Editing a nanobody against a Brassiceae C2 domain-containing protein

The target is a C2 domain-containing protein from Brassiceae: MDAEGKAEGKRVQEAASTELVVDIYQGFTIDERDLTQPSKDPGYYRVLVWIDGKDVHGTKVVKSFVGFHQFNERLVIDLHSFDYKYIYIELQRGACFKDPGTSNGTVVMGRAKIRLPPWNSCNKFAFKANLIGLNSDPCVVAKGYLNVSMYLHRYRA

The starting nanobody, numbered sequentially along its chain, is: EVQLLESGGGEVQPGGSLRLSCAASGFTLSDYMMSWYRQAPGKQREWVSVIPPDGNTFYAESVKGRFTISRDNAKNTLYLQMSSLRAEDTAVYYCAKLDVDLSSKKNSLKVYWGQGTLVTVKP

This is the structural model for those sequences.
């Protein structure tokens, strides 16, 4: 059966709209240099979340010392299809987030790939999302974590 | 008044083990990022391990797999279990409270240090 064309009219009638509610709480990133000689100036961090790359959601920028982050922010993502399996999370550090693009002083600290809640679930799922670095190291090394919860919210449009 | 009192240091043979303790008073230890640092003779102080309030633990690469940070909230005490000790682990070990204050217009980090406990690993 073609998953993209499956019962689109019937889906609208039975589950008019579905959104993913993602809460990003605290996080920690390992930076031995910063931990060894803690800066008097904070670092600036944000979290990006997406499902298909065309609809990227971001937290506000937070100030952090010694790699301990307190985001405490809710993101709401519209789900346009039943085909989604994963949500992607990326923690960034930036000298300035005013400039467009990621090449202007923005560093990716780590990413997580997390399975979405079961399509018909009403449950809230809370967990620690381990952040994996993007370097070419042959051993996968955790760079930190984010405390996250998520659930599906259904509503009629 | 914040006080940090380290104990448990001493001399040990290579491959041996020690457990360091840091008794904290004047604050609730589990509400803060707590850390171990060390300073070898003639060298700069370096970070060893940290435990944030949520209880997750992290280690410097040089000690990963050999050292374990933990805490006992009922005793308000931080621990560092050291095993497979090497000569390069010889240092004064310090307990630290990493106090982040973002509530004032002076964003600040204040680090409170203990007086240290000496660990010597004999050649």
């Amino acid at each position: 059966m073609d998953a993209e064309g499956k019962a689109e009219g019937k889906r609208v009638q039975e589950a008019a709209s579905t959104e993913l509610v993602v809460d990003i709480y605290q996080g920690f990133t390992i930076d031995e240099r910063d931990l060894t000689q803690p800066s008097k100036d904070p670092g600036y961090y944000r979290v990006l979340v997406w499902i298909d790359g065309k609809d990227v959601h971001g937290t506000k920028v937070v100030k952090s010392f010694v790699g301990f982050h307190q985001f405490n922010e809710r993101l709401v993502i519209d789900l346009h299809s039943f085909d989604y399996k994963y949500i992607y999370i990326e923690l960034q550090r930036g000298a300035c987030f005013k400039d467009p693009g990621t090449s202007n002083g923005t560093v990716v600290m780590g990413r997580a790939k997390i399975r979405l809640p079961p399509w018909n679930s009403c449950n809230k799922f809370a967990f620690k999302a381990n952040l994996i670095g993007l370097n070419s190291d042959p051993c996968v090394v955790a760079k930190g974590y984010l405390n996250v919860s998520m659930y599906l919210h259904r509503y009629r449009a | 008044e914040v006080q940090l009192l380290e104990s448990g240091g001493g001399e040990v043979q290579p491959g041996g083990s020690l457990r360091l303790s840091c008794a904290a008073s004047g604050f609730t230890l589990s509400d803060y990022m707590m850390s171990w640092y060390r300073q070898a003779p003639g060298k700069q102080r370096e970070w060893v391990s940290v435990i944030p309030p949520d209880g997750n633990t992290f280690y410097a690469e040089s000690v990963k797999g050999r050292f374990t940070i933990s805490r006992d909230n009922a005793k308000n005490t931080l621990y560092l279990q050291m095993s497979s000790l090497r000569a390069e682990d010889t240092a004064v070990y310090y307990c630290a409270k990493l106090d982040v204050d973002l509530s004032s217009k002076k964003n600040s980090l204040k680090v409170y240090w203990g007086q240290g406990t000496l660990v010597t690993v004999k050649p």

All structures and binding outcomes here are computational estimates, and none has been measured.

1. Is the L98F mutant a better binder than the starting design? Prediction: Yes, and it becomes the parent, the design that receives further edits. In the binder's CDR3, L98 only grazes target V66, whereas F98 rests against both V66 and P38. Binder N107 also gains a hydrogen bond to target K63. The larger ring probably fills hydrophobic space that leucine leaves open.

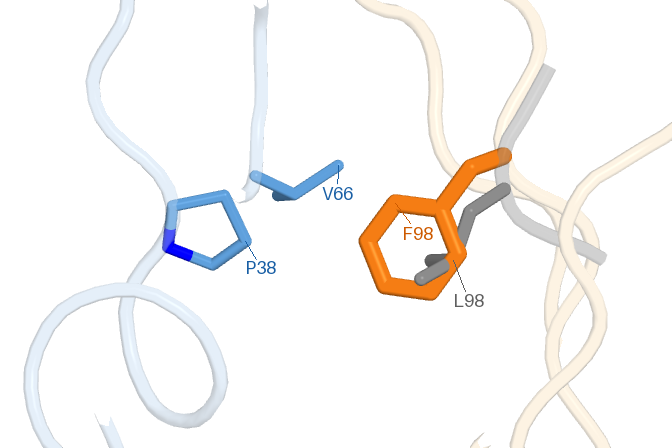
L98F is shown beside target P38 and V66, with the old side chain gray, the new one orange and target residues blue. Each close-up shows one of several predicted models, with close polar atoms joined by dashes; only those that persist from model to model count as bonds in the text.

2. How does binding shift, if at all, with P52Y? Prediction: It shifts sharply downward, and the parent stays. In CDR2, binder P52 sits against target F28 and F68. The mutant cannot be placed reliably on the target, perhaps because tyrosine is too bulky beside those rings.

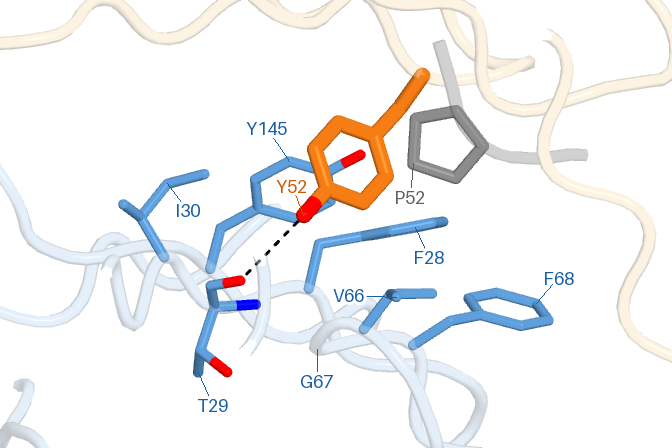
P52Y is shown near target F28, F68 and Y145.

3. Does L109F reduce the binder's hold on the target? Prediction: Yes, the hold weakens, and the edit is dropped. CDR3 residue L109 contacts target P38 and F65; phenylalanine keeps both and adds V66. The contacts alone do not explain the loss.

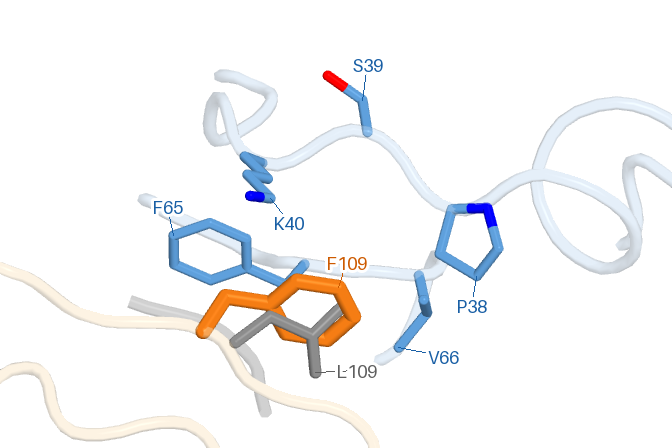
L109F is shown with target P38, F65 and V66.

4. Would P53N outcompete the parent for the target? Prediction: Plausibly not; they look evenly matched, so the parent stays. Binder P53 lies against target F68, which asparagine only brushes. Binder N56 gains contact with target K128, while binder N107 loses its hydrogen bond to target K63. Neither that bond nor the proline's packing seems essential.

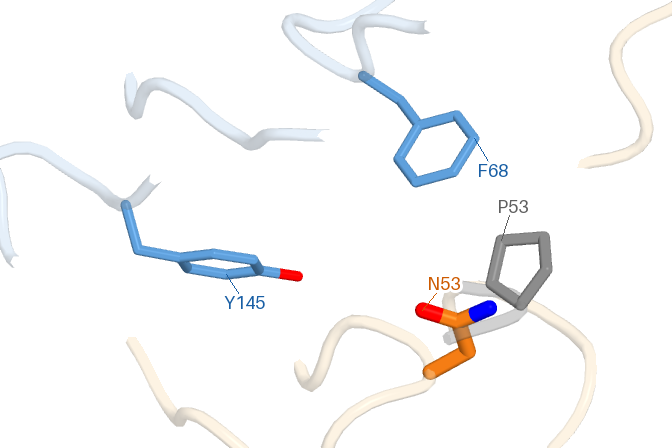
P53N is shown beside target F68 and Y145.

5. Is the mutant with P52I, D54S and L109R a better binder than the parent? Prediction: No, it is much poorer and is discarded. Binder residue 52 trades target F68 for Y145, serine loses D54's hydrogen bonds to target Y145 and N147, and arginine trades target P38 for P42. Binder N56 and F58 also leave target Y145. Disrupted CDR2 contacts are a plausible cause, but no edit is isolated.

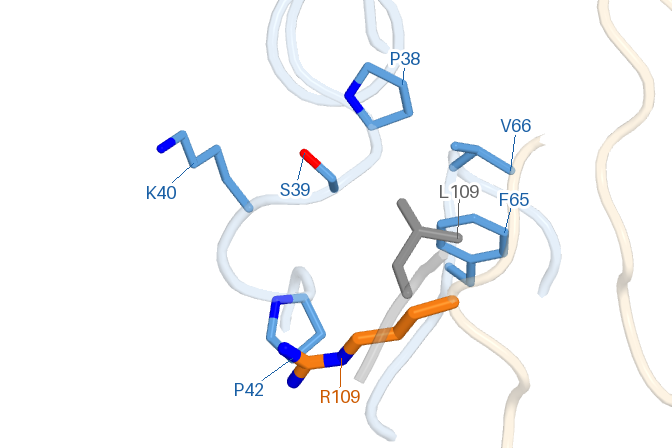
L109R is shown with target P38, P42 and F65.

6. Which way, if either, does L102Y move binding? Prediction: Downward, so leucine stays. In CDR3, L102 touches target K63 and F65, whereas tyrosine meets target Q70 instead. Binder N107's hydrogen bond to target K63 also disappears. The larger, more polar ring may not fit where leucine sits.

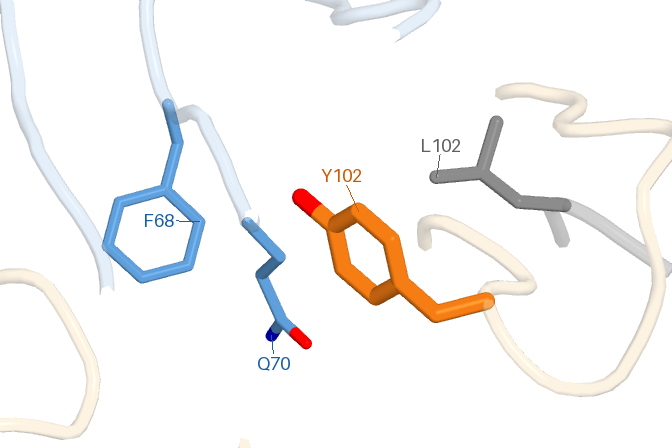
L102Y is shown near target F68 and Q70, with the parent overlaid on the mutant's pose.

7. Do P52F, D54Q and N56L together loosen the binder's hold? Prediction: Yes, greatly, and none is kept. In the parent, P52 contacts target F28 and F68, while binder D54 and N56 engage target Y145. The mutant has no dependable placement. A bulky ring or altered hydrogen bonding could be responsible.

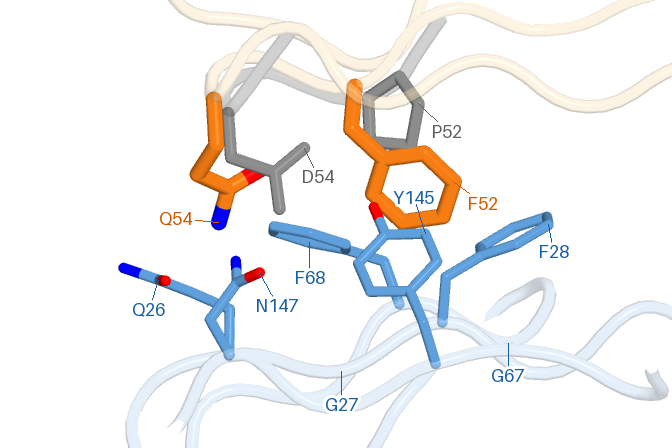
D54Q and P52F are overlaid on the parent's pose near target F28, F68, Y145 and N147.

8. Would the mutant with F58Q and L109F outcompete the parent? Prediction: No, it would plausibly lose by a wide margin, and it is set aside. Binder F58 spans target F28, I30, G144 and Y145, and binder L109 meets target P38 and F65; the mutant's contacts are uncertain. Since L109F alone costs less, replacing the CDR2 ring with polar glutamine probably adds to the damage.

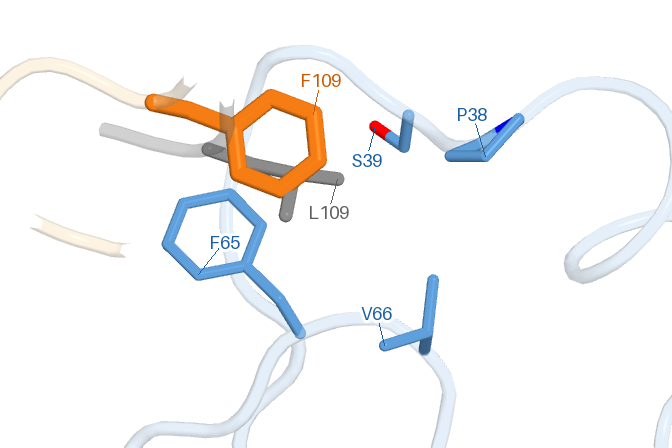
L109F is overlaid on the parent's pose beside target P38, F65 and V66.

9. Do N56Y, F58I and N107Q make a better binder? Prediction: No, a poorer one, so the parent stays. Tyrosine adds contact with target K128 and a hydrogen bond to target N130. However, isoleucine misses target G144, glutamine lacks the hydrogen bond to target K63, and binder P52 leaves target F28 and F68. The lost packing may outweigh the gains, including a salt bridge between binder D54 and target K128.

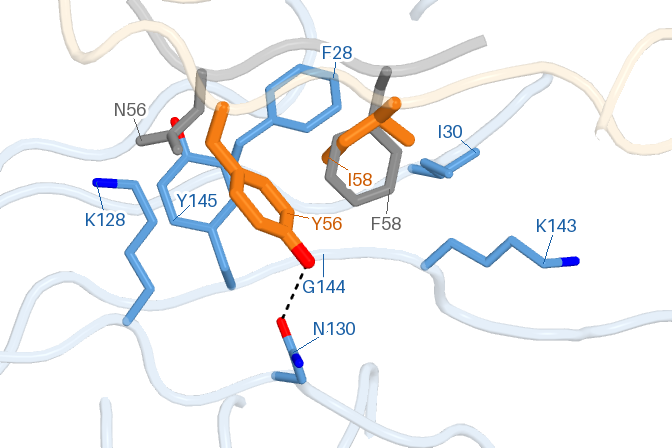
F58I and N56Y are shown with target F28, I30, K128, N130 and Y145.

10. How does binding shift, if at all, with P52L and V111I? Prediction: It shifts upward, and this mutant becomes the parent. Leucine keeps proline's contacts with target F28 and F68, while isoleucine in CDR3 reaches target P38, where valine makes no lasting contact. Either edit could improve the hydrophobic fit, although binder V50 loses target F28 and binder E61 lies near the like-charged target E32.

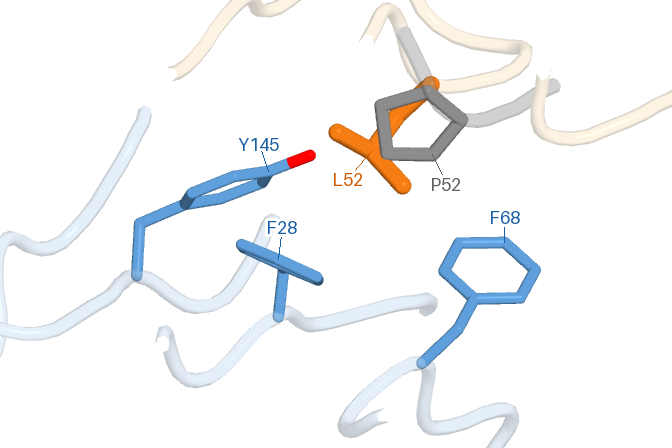
P52L is shown beside target F28, F68 and Y145.

11. Do F58Y and N107D reduce the binder's hold? Prediction: Yes, severely, and both are dropped. Aspartate forms a salt bridge with target K63, but binder residues 54 and 58 stop packing against target Y145, and binder L52 and P53 leave target F68. The added hydroxyl may displace CDR2, though its effect is not isolated.

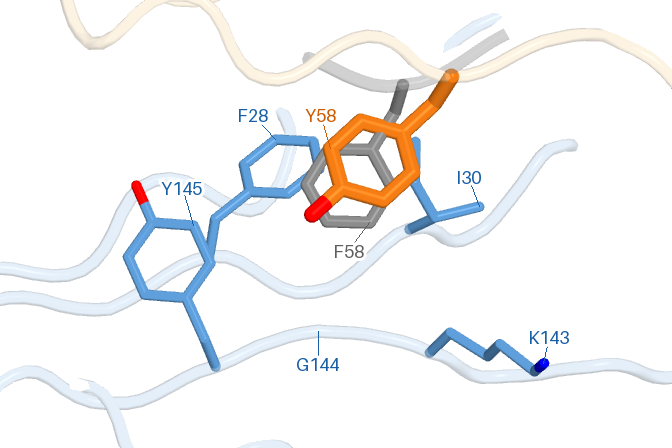
F58Y is shown with target F28, I30 and Y145.

12. Would the mutant with N56F and F98I outcompete the parent? Prediction: No, it would plausibly lose heavily, and it is discarded. Binder residue 56 still touches target Y145 but loses its hydrogen bond to target K128. Binder I98 hardly reaches target V66, echoing the original leucine. Either loss could matter.

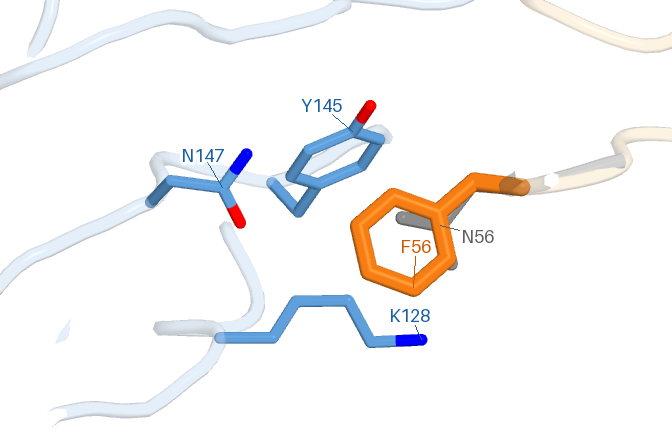
N56F is shown beside target K128, Y145 and N147.

13. Is the mutant with M33Y and S108Y a better binder? Prediction: No, it is far poorer, so the parent stays. Binder M33 in CDR1 rests on target V66, while binder S108 only skims target F65. No trustworthy complex emerges with the tyrosines, so crowding is only a guess.

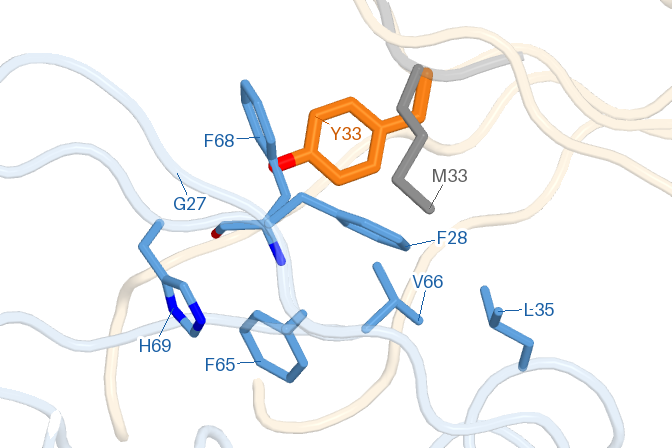
M33Y is overlaid on the parent's pose near target F28, V66 and F68.

14. What happens to binding with D54W, L102M and N107Y? Prediction: It falls steeply, and none is kept. The parent's D54 hydrogen-bonds to target Y145 and N147, and its L102 and N107 touch target F65. The mutant's position is unresolved. Tryptophan cannot reproduce aspartate's bonding, which may contribute.

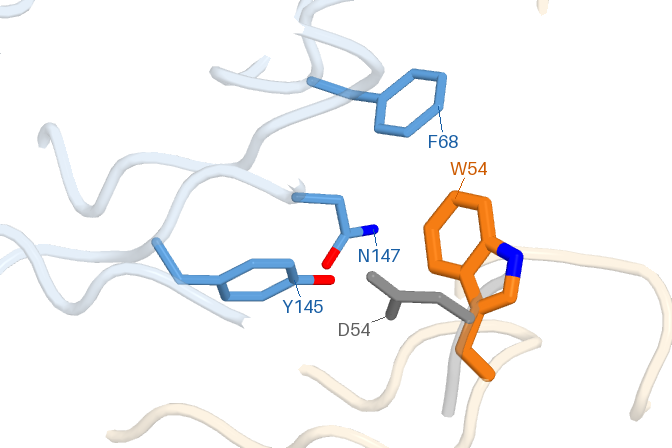
D54W is shown with target F68, Y145 and N147.

15. Do V100I, K105D and I111V weaken the binder's hold? Prediction: No, it is about unchanged, and the parent stays. Binder residue 100 keeps target F65 and adds F68, binder residue 111 loses target P38, and binder residue 105 has no stable contact either way. The gain and loss may cancel, or both may be minor.

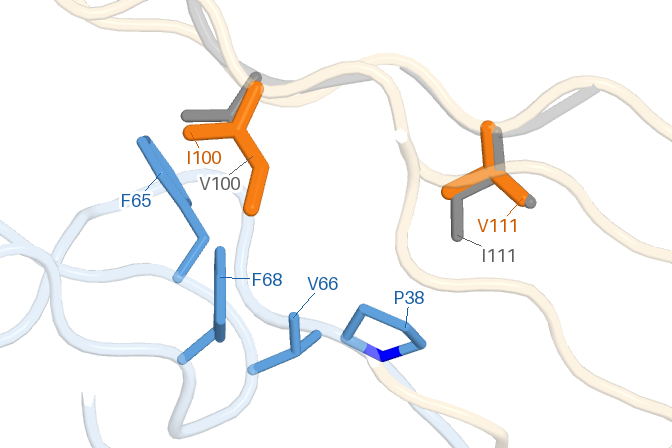
V100I and I111V are shown with target P38, F65, V66 and F68.

16. Would the mutant with V100I, S108R and I111M outcompete the parent? Prediction: Yes, plausibly, and all three edits are kept. Isoleucine again adds target F68, arginine only grazes target F65 as serine does, and methionine gives up target P38. Elsewhere, binder M33 gains target F28 and F68, and binder F98 gains target L35. Broader hydrophobic packing may explain the gain, but no single edit can take the credit.

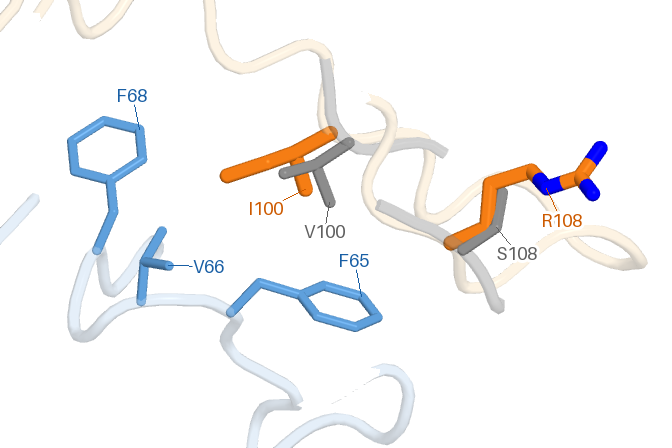
V100I and S108R are shown beside target F65, V66 and F68.

The best design overall carries P52L, L98F, V100I, S108R and V111M, and is predicted to bind far better than the start, with a confidently modelled interface: EVQLLESGGGEVQPGGSLRLSCAASGFTLSDYMMSWYRQAPGKQREWVSVILPDGNTFYAESVKGRFTISRDNAKNTLYLQMSSLRAEDTAVYYCAKFDIDLSSKKNRLKMYWGQGTLVTVKP

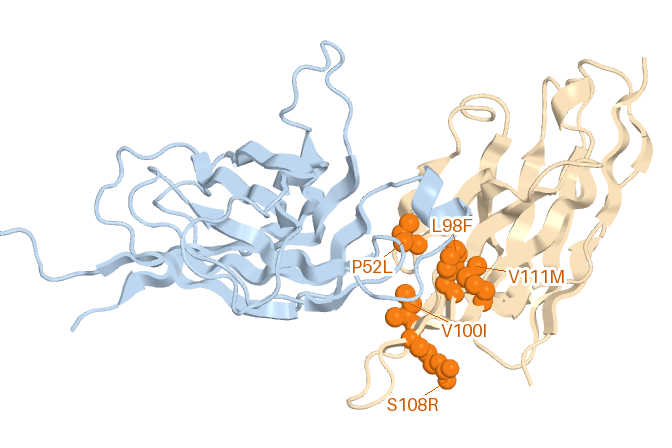
The final complex shows the target in pale blue and the binder in pale orange, with side chains that differ from the start as orange spheres.

The predictions favor a binder that covers target F28, F65, V66 and F68 with well-fitted hydrophobic side chains. On the binder, that means phenylalanine at 58 and 98, methionine at 33, and aliphatic residues at 52, 100, 102 and 109. Of the retained edits, only L98F shows its predicted benefit alone.

They also favor keeping the polar contacts: binder D54 with target Y145 and N147, and binder N56 with target K128. The binder's unedited framework residues Y37, W47 and E61 meet the target's helical stretch around E32 and L35.

The predictions disfavor tyrosine at binder positions 52 and 102 and phenylalanine at 109. They also caution against replacing binder M33, D54, N56 or F58, though that evidence comes only from combined edits. An extra salt bridge or hydrogen bond does not appear to compensate when CDR2 loses its packing against the target's aromatic rings.